# Nanobody substitutions against a Bacillota post-transcriptional regulator

The target is a post-transcriptional regulator from Bacillota.

Target sequence, possibly a single domain: MTKEEIWEMTLPRYLRNDIEAYVKGVEENSSLLDCLWGEVYGSINSALYSYVISDEQARFLRKKYLGINLEDDEHVD

Starting nanobody, numbered sequentially rather than by an antibody scheme: QLQLVESGGGLVQAGGSMRLSCAASRNIEYLYMGWHRQAPGKQRELVAKISRVGTYYADSVKGRFTISRDNTKNTVYLQMNSLKVEDTAVYYCAADIGAGSPSYWGQGTQVTVSS

Predicted structure:
Amino acid sequence: MTKEEIWEMTLPRYLRNDIEAYVKGVEENSSLLDCLWGEVYGSINSALYSYVISDEQARFLRKKYLGINLEDDEHVD
Amino acid sequence: QLQLVESGGGLVQAGGSMRLSCAASRNIEYLYMGWHRQAPGKQRELVAKISRVGTYYADSVKGRFTISRDNTKNTVYLQMNSLKVEDTAVYYCAADIGAGSPSYWGQGTQVTVSS
């Protein structure tokens, strides 16, 4: 397992559950993907604004699971 | 299960243009779709990737290649402009389903750029 995968196991249960449901939904081509995507997005925001994850960690999750800022570069301020 | 079929490859003169297509057997809107290429004797490399809300390009193709998709046709495209001899490769369509790494690959289409 990568360091990121190990860290993800420490995320709040509500966020991990939303990620798992979304990933399964993508695999199964669920008709609920717009809702599942939105729930992951919302749960990332909840974790960020309650200071459970950092800005950098939120960007990582958004990129990995939601495809946001795929061109994101570690050199960008 | 997801099947990917590339088409559109062939022979083109340097400086020319070519458009590759990748037809998928299911809806691709929430997948990470990408194009990779493998030149003779080299490792396969990521060329471009597209998600529901964003795109990525390798530095070697920025400004020359454009990835796009048509979700109603379950098809991803790679528009290749200003082609160079070094772009010669087998181009593979790839899909990533929730894991961050491509899980499905097409069989590839040959692109040959002649000087």
């Amino acid at each position: 397992m990568t360091k990121e995968e190990i860290w993800e196991m420490t995320l709040p249960r509500y966020l991990r559950n939303d990620i798992e449901a979304y990933v399964k939904g993508v695999e199964e081509n669920s008709s609920l993907l717009d809702c599942l995507w939105g729930e992951v997005y919302g749960s990332i925001n909840s974790a960020l604004y309650s200071y459970v994850i950092s800005d950098e960690q939120a960007r990582f999750l958004r990129k990995k699971y939601l495809g946001i800022n795929l061109e994101d570069d570690e050199h960008v301020d | 299960q997801l099947q990917l079929v590339e088409s559109g490859g062939g022979l083109v003169q340097a400086g020319g243009s070519m458009r590759l297509s990748c037809a998928a057997s299911r809806n691709i809107e929430y997948l990470y779709m990408g194009w990779h290429r493998q030149a003779p004797g080299k490792q396969r490399e990521l060329v471009a990737k597209i998600s529901r809300v964003g795109t990525y390009y390798a530095d070697s193709v920025k400004g020359r290649f454009t990835i796009s998709r048509d979700n109603t046709k379950n098809t991803v495209y790679l528009q290749m402009n200003s082609l160079k001899v070094e772009d010669t490769a087998v181009y593979y369509c790839a899909a990533d389903i929730g894991a961050g790494s491509p899980s499905y690959w097409g069989q590839g289409t040959q692109v040959t750029v002649s000087s």

All structures and rankings here come from computation, and none reflects a measurement of binding.

## L31D

Q: The nanobody's L31, in the CDR1 loop, only grazes target V26. What happens when it becomes aspartate?

A: The design ranks far lower than the starting sequence, which remains the baseline. No reliable binding arrangement is predicted. So faint a contact hardly explains the drop, though a charge here may disturb a loop that leucine helps to support.

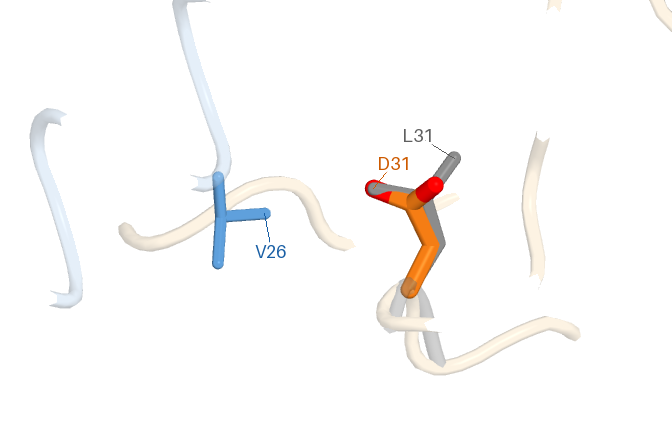
L31D near target V26, overlaid on the baseline's pose, with the old side chain gray, the new one orange and target residues blue. Throughout, dashed lines are the polar contacts of just the one model drawn; the discussion ignores those that don't recur across predictions.

## Y56A

Q: In CDR2, the binder's Y56 rests against target L70. How does trimming it to alanine fare?

A: It ranks about the same, and the baseline keeps Y56. The binder shifts, and A56 meets target L70 and E71. The ring seems dispensable, perhaps because a small side chain can still reach this loop after the shift.

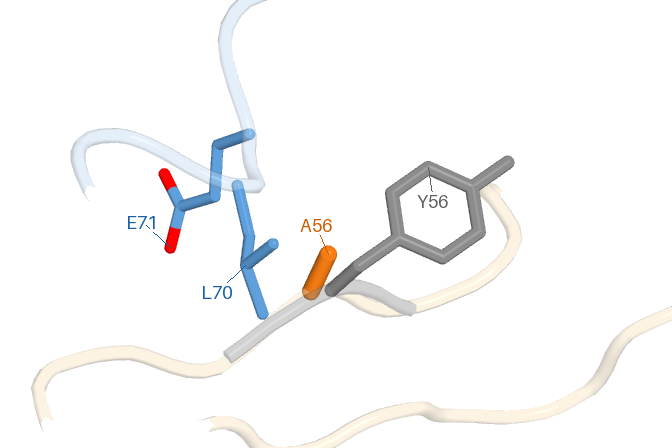
Y56A with target L70 and E71.

## Y32W

Q: The binder's Y32, in CDR1, lies against target G67 and hydrogen-bonds to the target backbone from K63 through G67. What does tryptophan do here?

A: This design ranks lower, so Y32 stays. The complex is too uncertain to assign new contacts. The larger ring may fit poorly where the target's helix gives way to a loop.

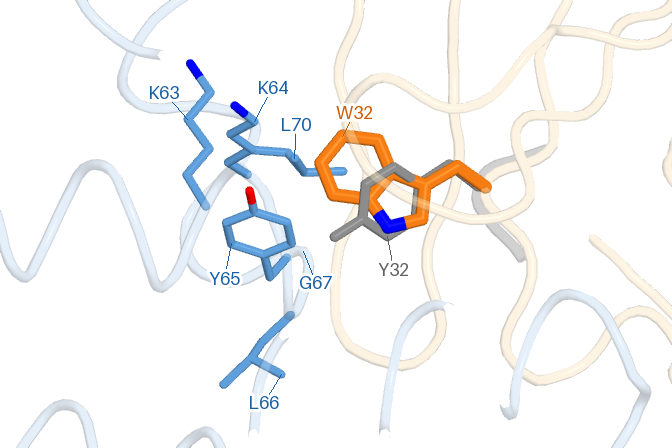
Y32W with target K63 through G67 and L70.

## Y32S

Q: Serine keeps a hydroxyl but drops the ring. How does it compare with the binder's Y32 along the backbone of target K63 through G67?

A: It ranks far lower and is set aside. The prediction gives no dependable placement for the binder. Serine is probably too short to reach that backbone or fill the space tyrosine leaves.

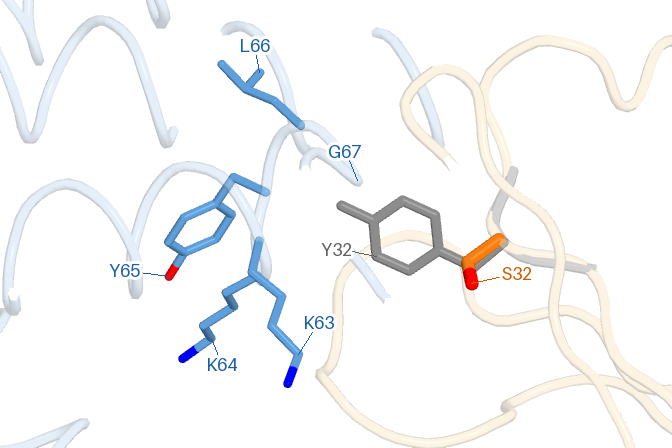
Y32S overlaid on the baseline's pose, with target K63 through G67.

## R26K

Q: The binder's R26, in CDR1, hydrogen-bonds to the backbone of target V26 and to target N29, which it also leans against. What if lysine carries the positive charge instead?

A: The result ranks far lower, leaving the baseline unchanged. No trustworthy pose emerges. Lysine lacks arginine's reach and its flat array of hydrogen-bond donors, which may matter in this particular baseline, but the cause is uncertain.

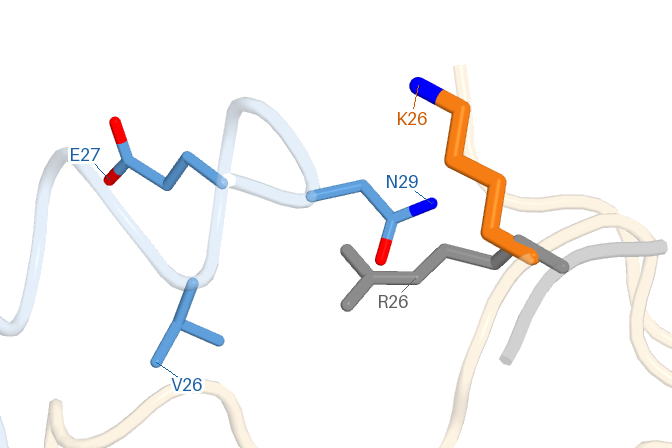
R26K with target V26, E27 and N29.

## G98Y

Q: In CDR3, the binder's G98 makes only glancing contact with target V23 and Y65. What comes of putting tyrosine there?

A: The design ranks higher and becomes the baseline. The pose shifts, and Y98 settles against target V23, K64 and Y65. Elsewhere, binder Y30 gains a hydrogen bond to the backbone of target D34, while binder A99 now touches target K64 and forms a backbone-to-backbone hydrogen bond with it. The gain could come from filling space beside the target's helices, from reseating the binder, or from both.

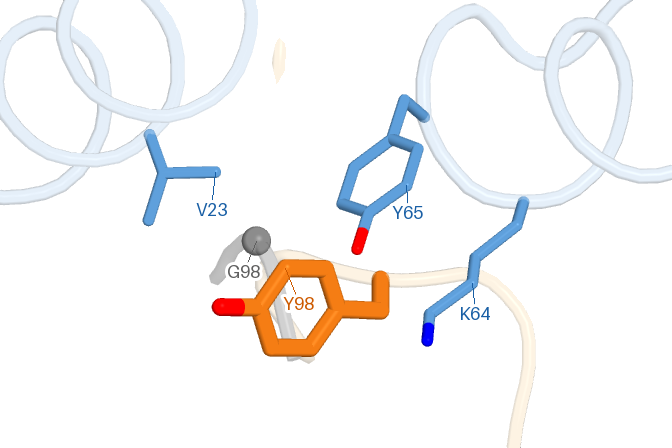
G98Y with target V23, K64 and Y65.

## G54K

Q: The binder's G54, in CDR2, brushes target G67 and L70. How does lysine fare in its place?

A: Far lower is where this design ranks, so G54 is kept. There is no convincing model of the complex. A long, charged side chain may crowd the target loop, or the CDR2 turn may need backbone angles that glycine adopts most easily.

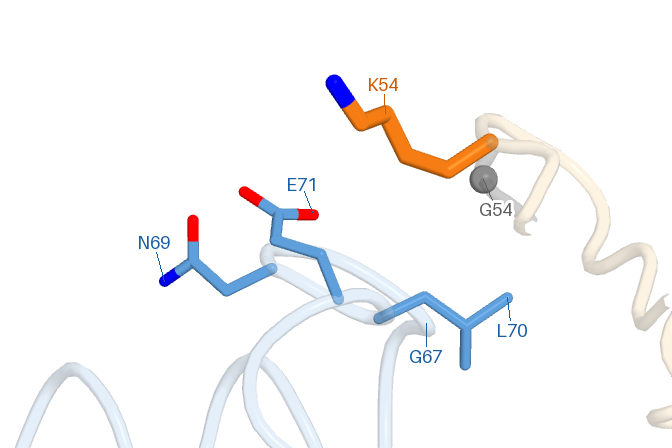
G54K with target G67, N69, L70 and E71.

## Y32P

Q: In the current baseline, binder Y32 touches target G67 and L70 and still hydrogen-bonds to the backbone of target K63 through G67. What about proline?

A: The design ranks far lower and is not carried forward. Its position on the target is unresolved. Proline has little reach, restricts the backbone and removes an amide hydrogen, so it may both leave a gap and distort CDR1.

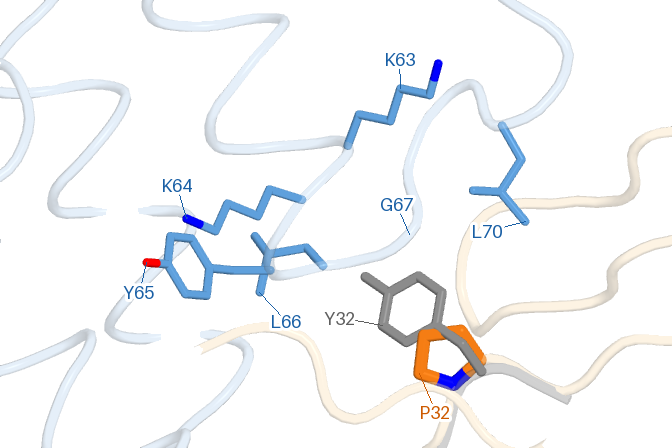
Y32P overlaid on the baseline's pose, with target K63 through G67 and L70.

## Y32F

Q: Phenylalanine is tyrosine without the hydroxyl. What happens when it replaces binder Y32, with its hydrogen bonds to the backbone of target K63 through G67?

A: This one ranks higher, and F32 joins Y98 in the baseline. The hydrogen bonds disappear, and the ring sits against target Y65, G67 and L70. A buried hydroxyl must give up its bonds to water, and the modelled bonds to the target may not have repaid that cost.

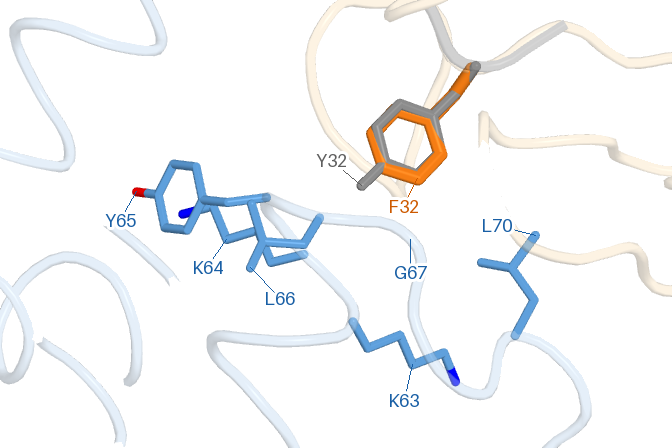
Y32F with target K63 through G67 and L70.

## F32E

Q: The binder's F32 presents a nonpolar ring to target Y65, G67 and L70. How does negatively charged glutamate compare?

A: The two rank about level, and F32 stays. E32 only skims target K63, G67 and L70, so the contacts do not explain the tie. Attraction to K63 might offset the lost packing, but in any case a ring is not required in this baseline.

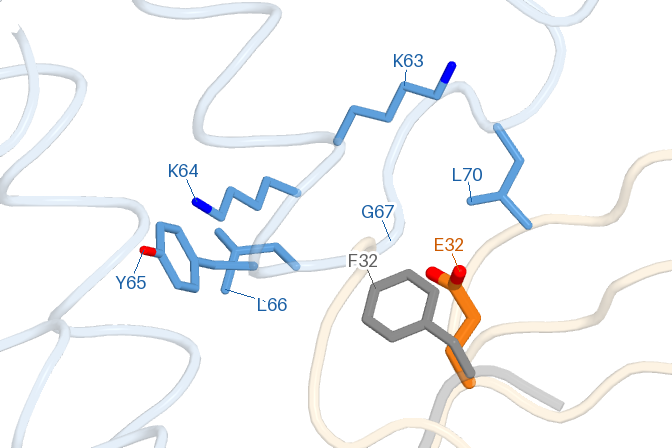
F32E with target K63 through G67 and L70.

## Y30F

Q: The binder's Y30, in CDR1, nestles among target Y22, L33 and W37. What does removing its hydroxyl do?

A: The ranking is essentially unchanged, and the baseline retains Y30. F30 keeps those neighbours and also touches target D34. Binder R52 gains contact with target W37, while binder E29 comes close to the like-charged target D34. The ring probably does most of the work in this hydrophobic patch.

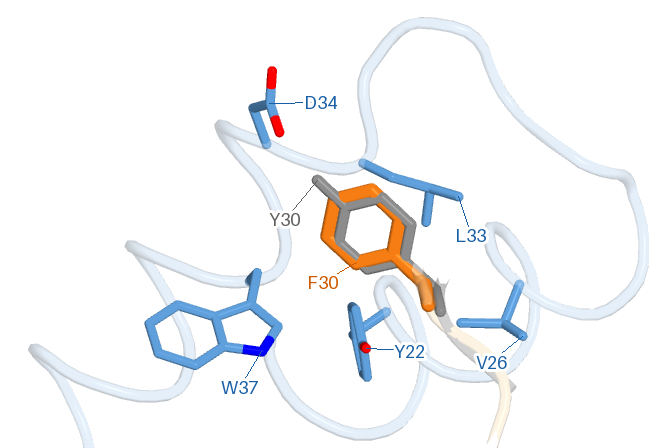
Y30F with target Y22, V26, L33, D34 and W37.

## I97S

Q: In CDR3, the binder's I97 presses against target V26 and E27. What follows from a change to small, polar serine?

A: The design ranks lower, so I97 remains. S97 still reaches target V26 but not E27. Binder V53 also loses contact with target W37, as does binder Y98 with target V23. Isoleucine's branched, nonpolar bulk likely covers this surface better and helps seat the other contacts.

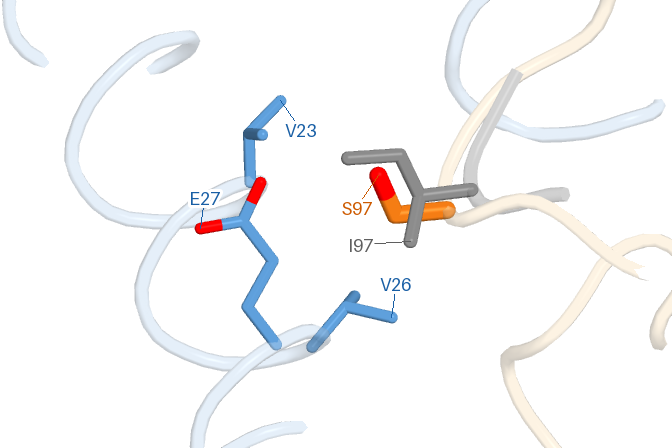
I97S with target V23, V26 and E27.

## A99L

Q: The binder's A99, in CDR3, touches target K64, and their backbones share a hydrogen bond. How does the longer leucine fare?

A: It ranks higher, giving a baseline with F32, Y98 and L99. Leucine preserves the backbone bond and spreads across target K63, K64 and L70. Lysine side chains are hydrocarbon for most of their length, so these residues plausibly offer a nonpolar surface that alanine is too short to cover.

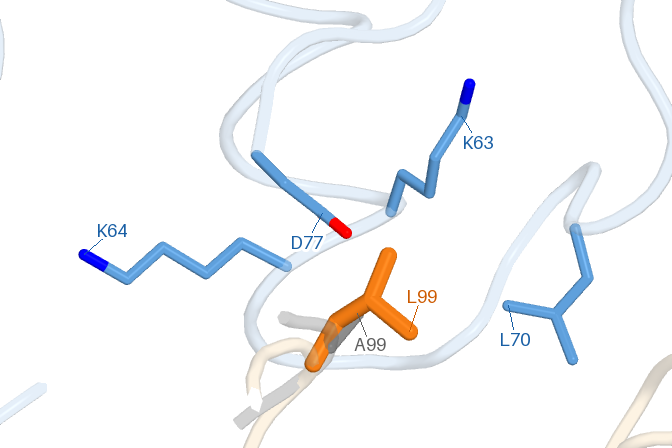
A99L with target K63, K64, L70 and D77.

## R26V

Q: Binder R26 still hydrogen-bonds to target N29 and the backbone of target V26. What if it becomes short, uncharged valine?

A: The design ranks on a par with the baseline, which keeps R26. The new valine makes no lasting contact with the target, while binder T55 gains a backbone-to-backbone hydrogen bond with target E71. Arginine's bonds are therefore dispensable here, despite the steep fall with lysine. The intervening substitutions may have reduced reliance on them, or lysine may bring a penalty of its own.

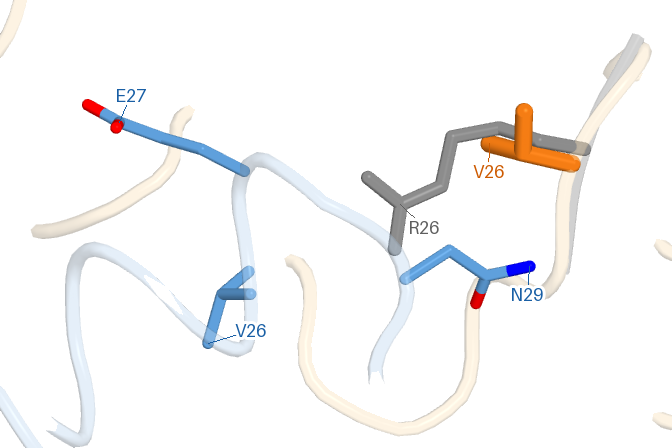
R26V with target V26, E27 and N29.

## Y30F alongside L99

Q: With L99 present, binder Y30 contacts target Y22, L33, D34 and W37 and hydrogen-bonds to the D34 backbone. How does phenylalanine compare in this setting?

A: Again it ranks about the same, and Y30 stays. F30 touches the same residues without the hydrogen bond, and binder E29 once more approaches the negative charge of target D34. The repeat suggests that the hydroxyl adds little.

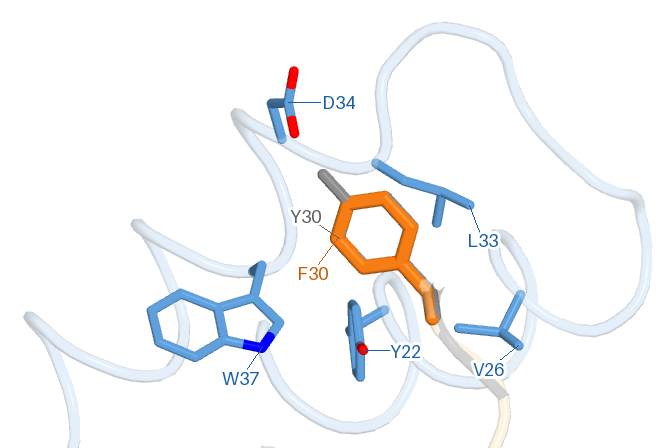
Y30F beside target Y22, V26, L33, D34 and W37.

## Y98T

Q: The binder's Y98 now lies against target K64 and Y65. What happens with the smaller threonine?

A: The ranking holds roughly steady, and Y98 is retained. T98 reaches the same target residues, although binder F32 loses contact with target L70. The earlier gain over glycine may thus owe more to having a side chain, or a less flexible backbone, than to the ring itself.

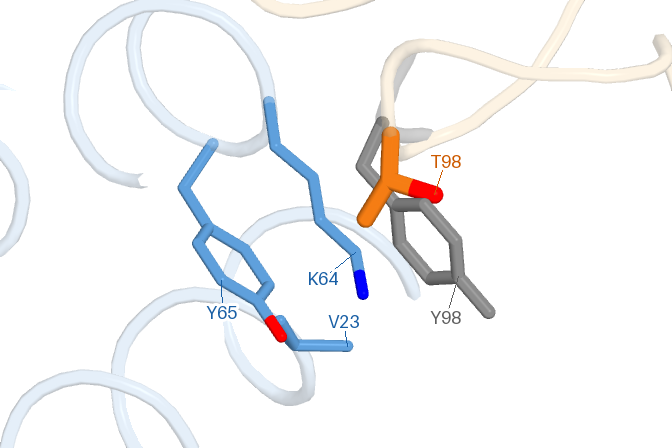
Y98T with target V23, K64 and Y65.

## Y32F+G98Y+A99L

The best design overall carries Y32F+G98Y+A99L. It ranks far higher than the start, and its interface is predicted with confidence.

Final sequence: QLQLVESGGGLVQAGGSMRLSCAASRNIEYLFMGWHRQAPGKQRELVAKISRVGTYYADSVKGRFTISRDNTKNTVYLQMNSLKVEDTAVYYCAADIYLGSPSYWGQGTQVTVSS

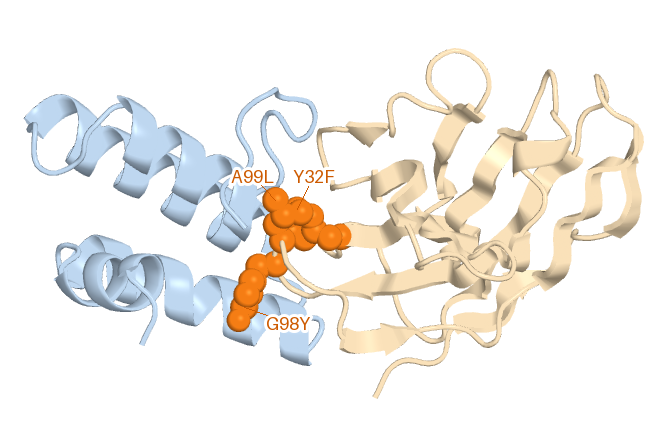
The whole final complex, with the target pale blue, the binder pale orange and the side chains of Y32F+G98Y+A99L as orange spheres.

## What this target wants from a binder

The predictions favor close, largely nonpolar contact with two regions. On one side, binder position 30 sets a ring, tyrosine or phenylalanine, against target Y22, L33, D34 and W37, while the hydrophobic binder I97 covers target V26 and E27.

On the other side, along target K63 through L70, they favor leucine over alanine at binder position 99 and a side chain at 98, where tyrosine and threonine rank alike. At binder position 32, phenylalanine ranks above tyrosine despite giving up hydrogen bonds, and glutamate roughly matches it. Binder S51, V53 and Y56 line the target loop at G67, I68 and L70, though the first two are untested and alanine can stand in for Y56 in the starting design.

The substitutions to avoid in the binder, by these predictions, are aspartate at 31, lysine at 54, serine at 97, and serine, proline or, less severely, tryptophan at 32. Lysine at 26 ranks far lower in the starting design while valine is tolerated in the final one, so each preference is best read against the baseline in which it appears.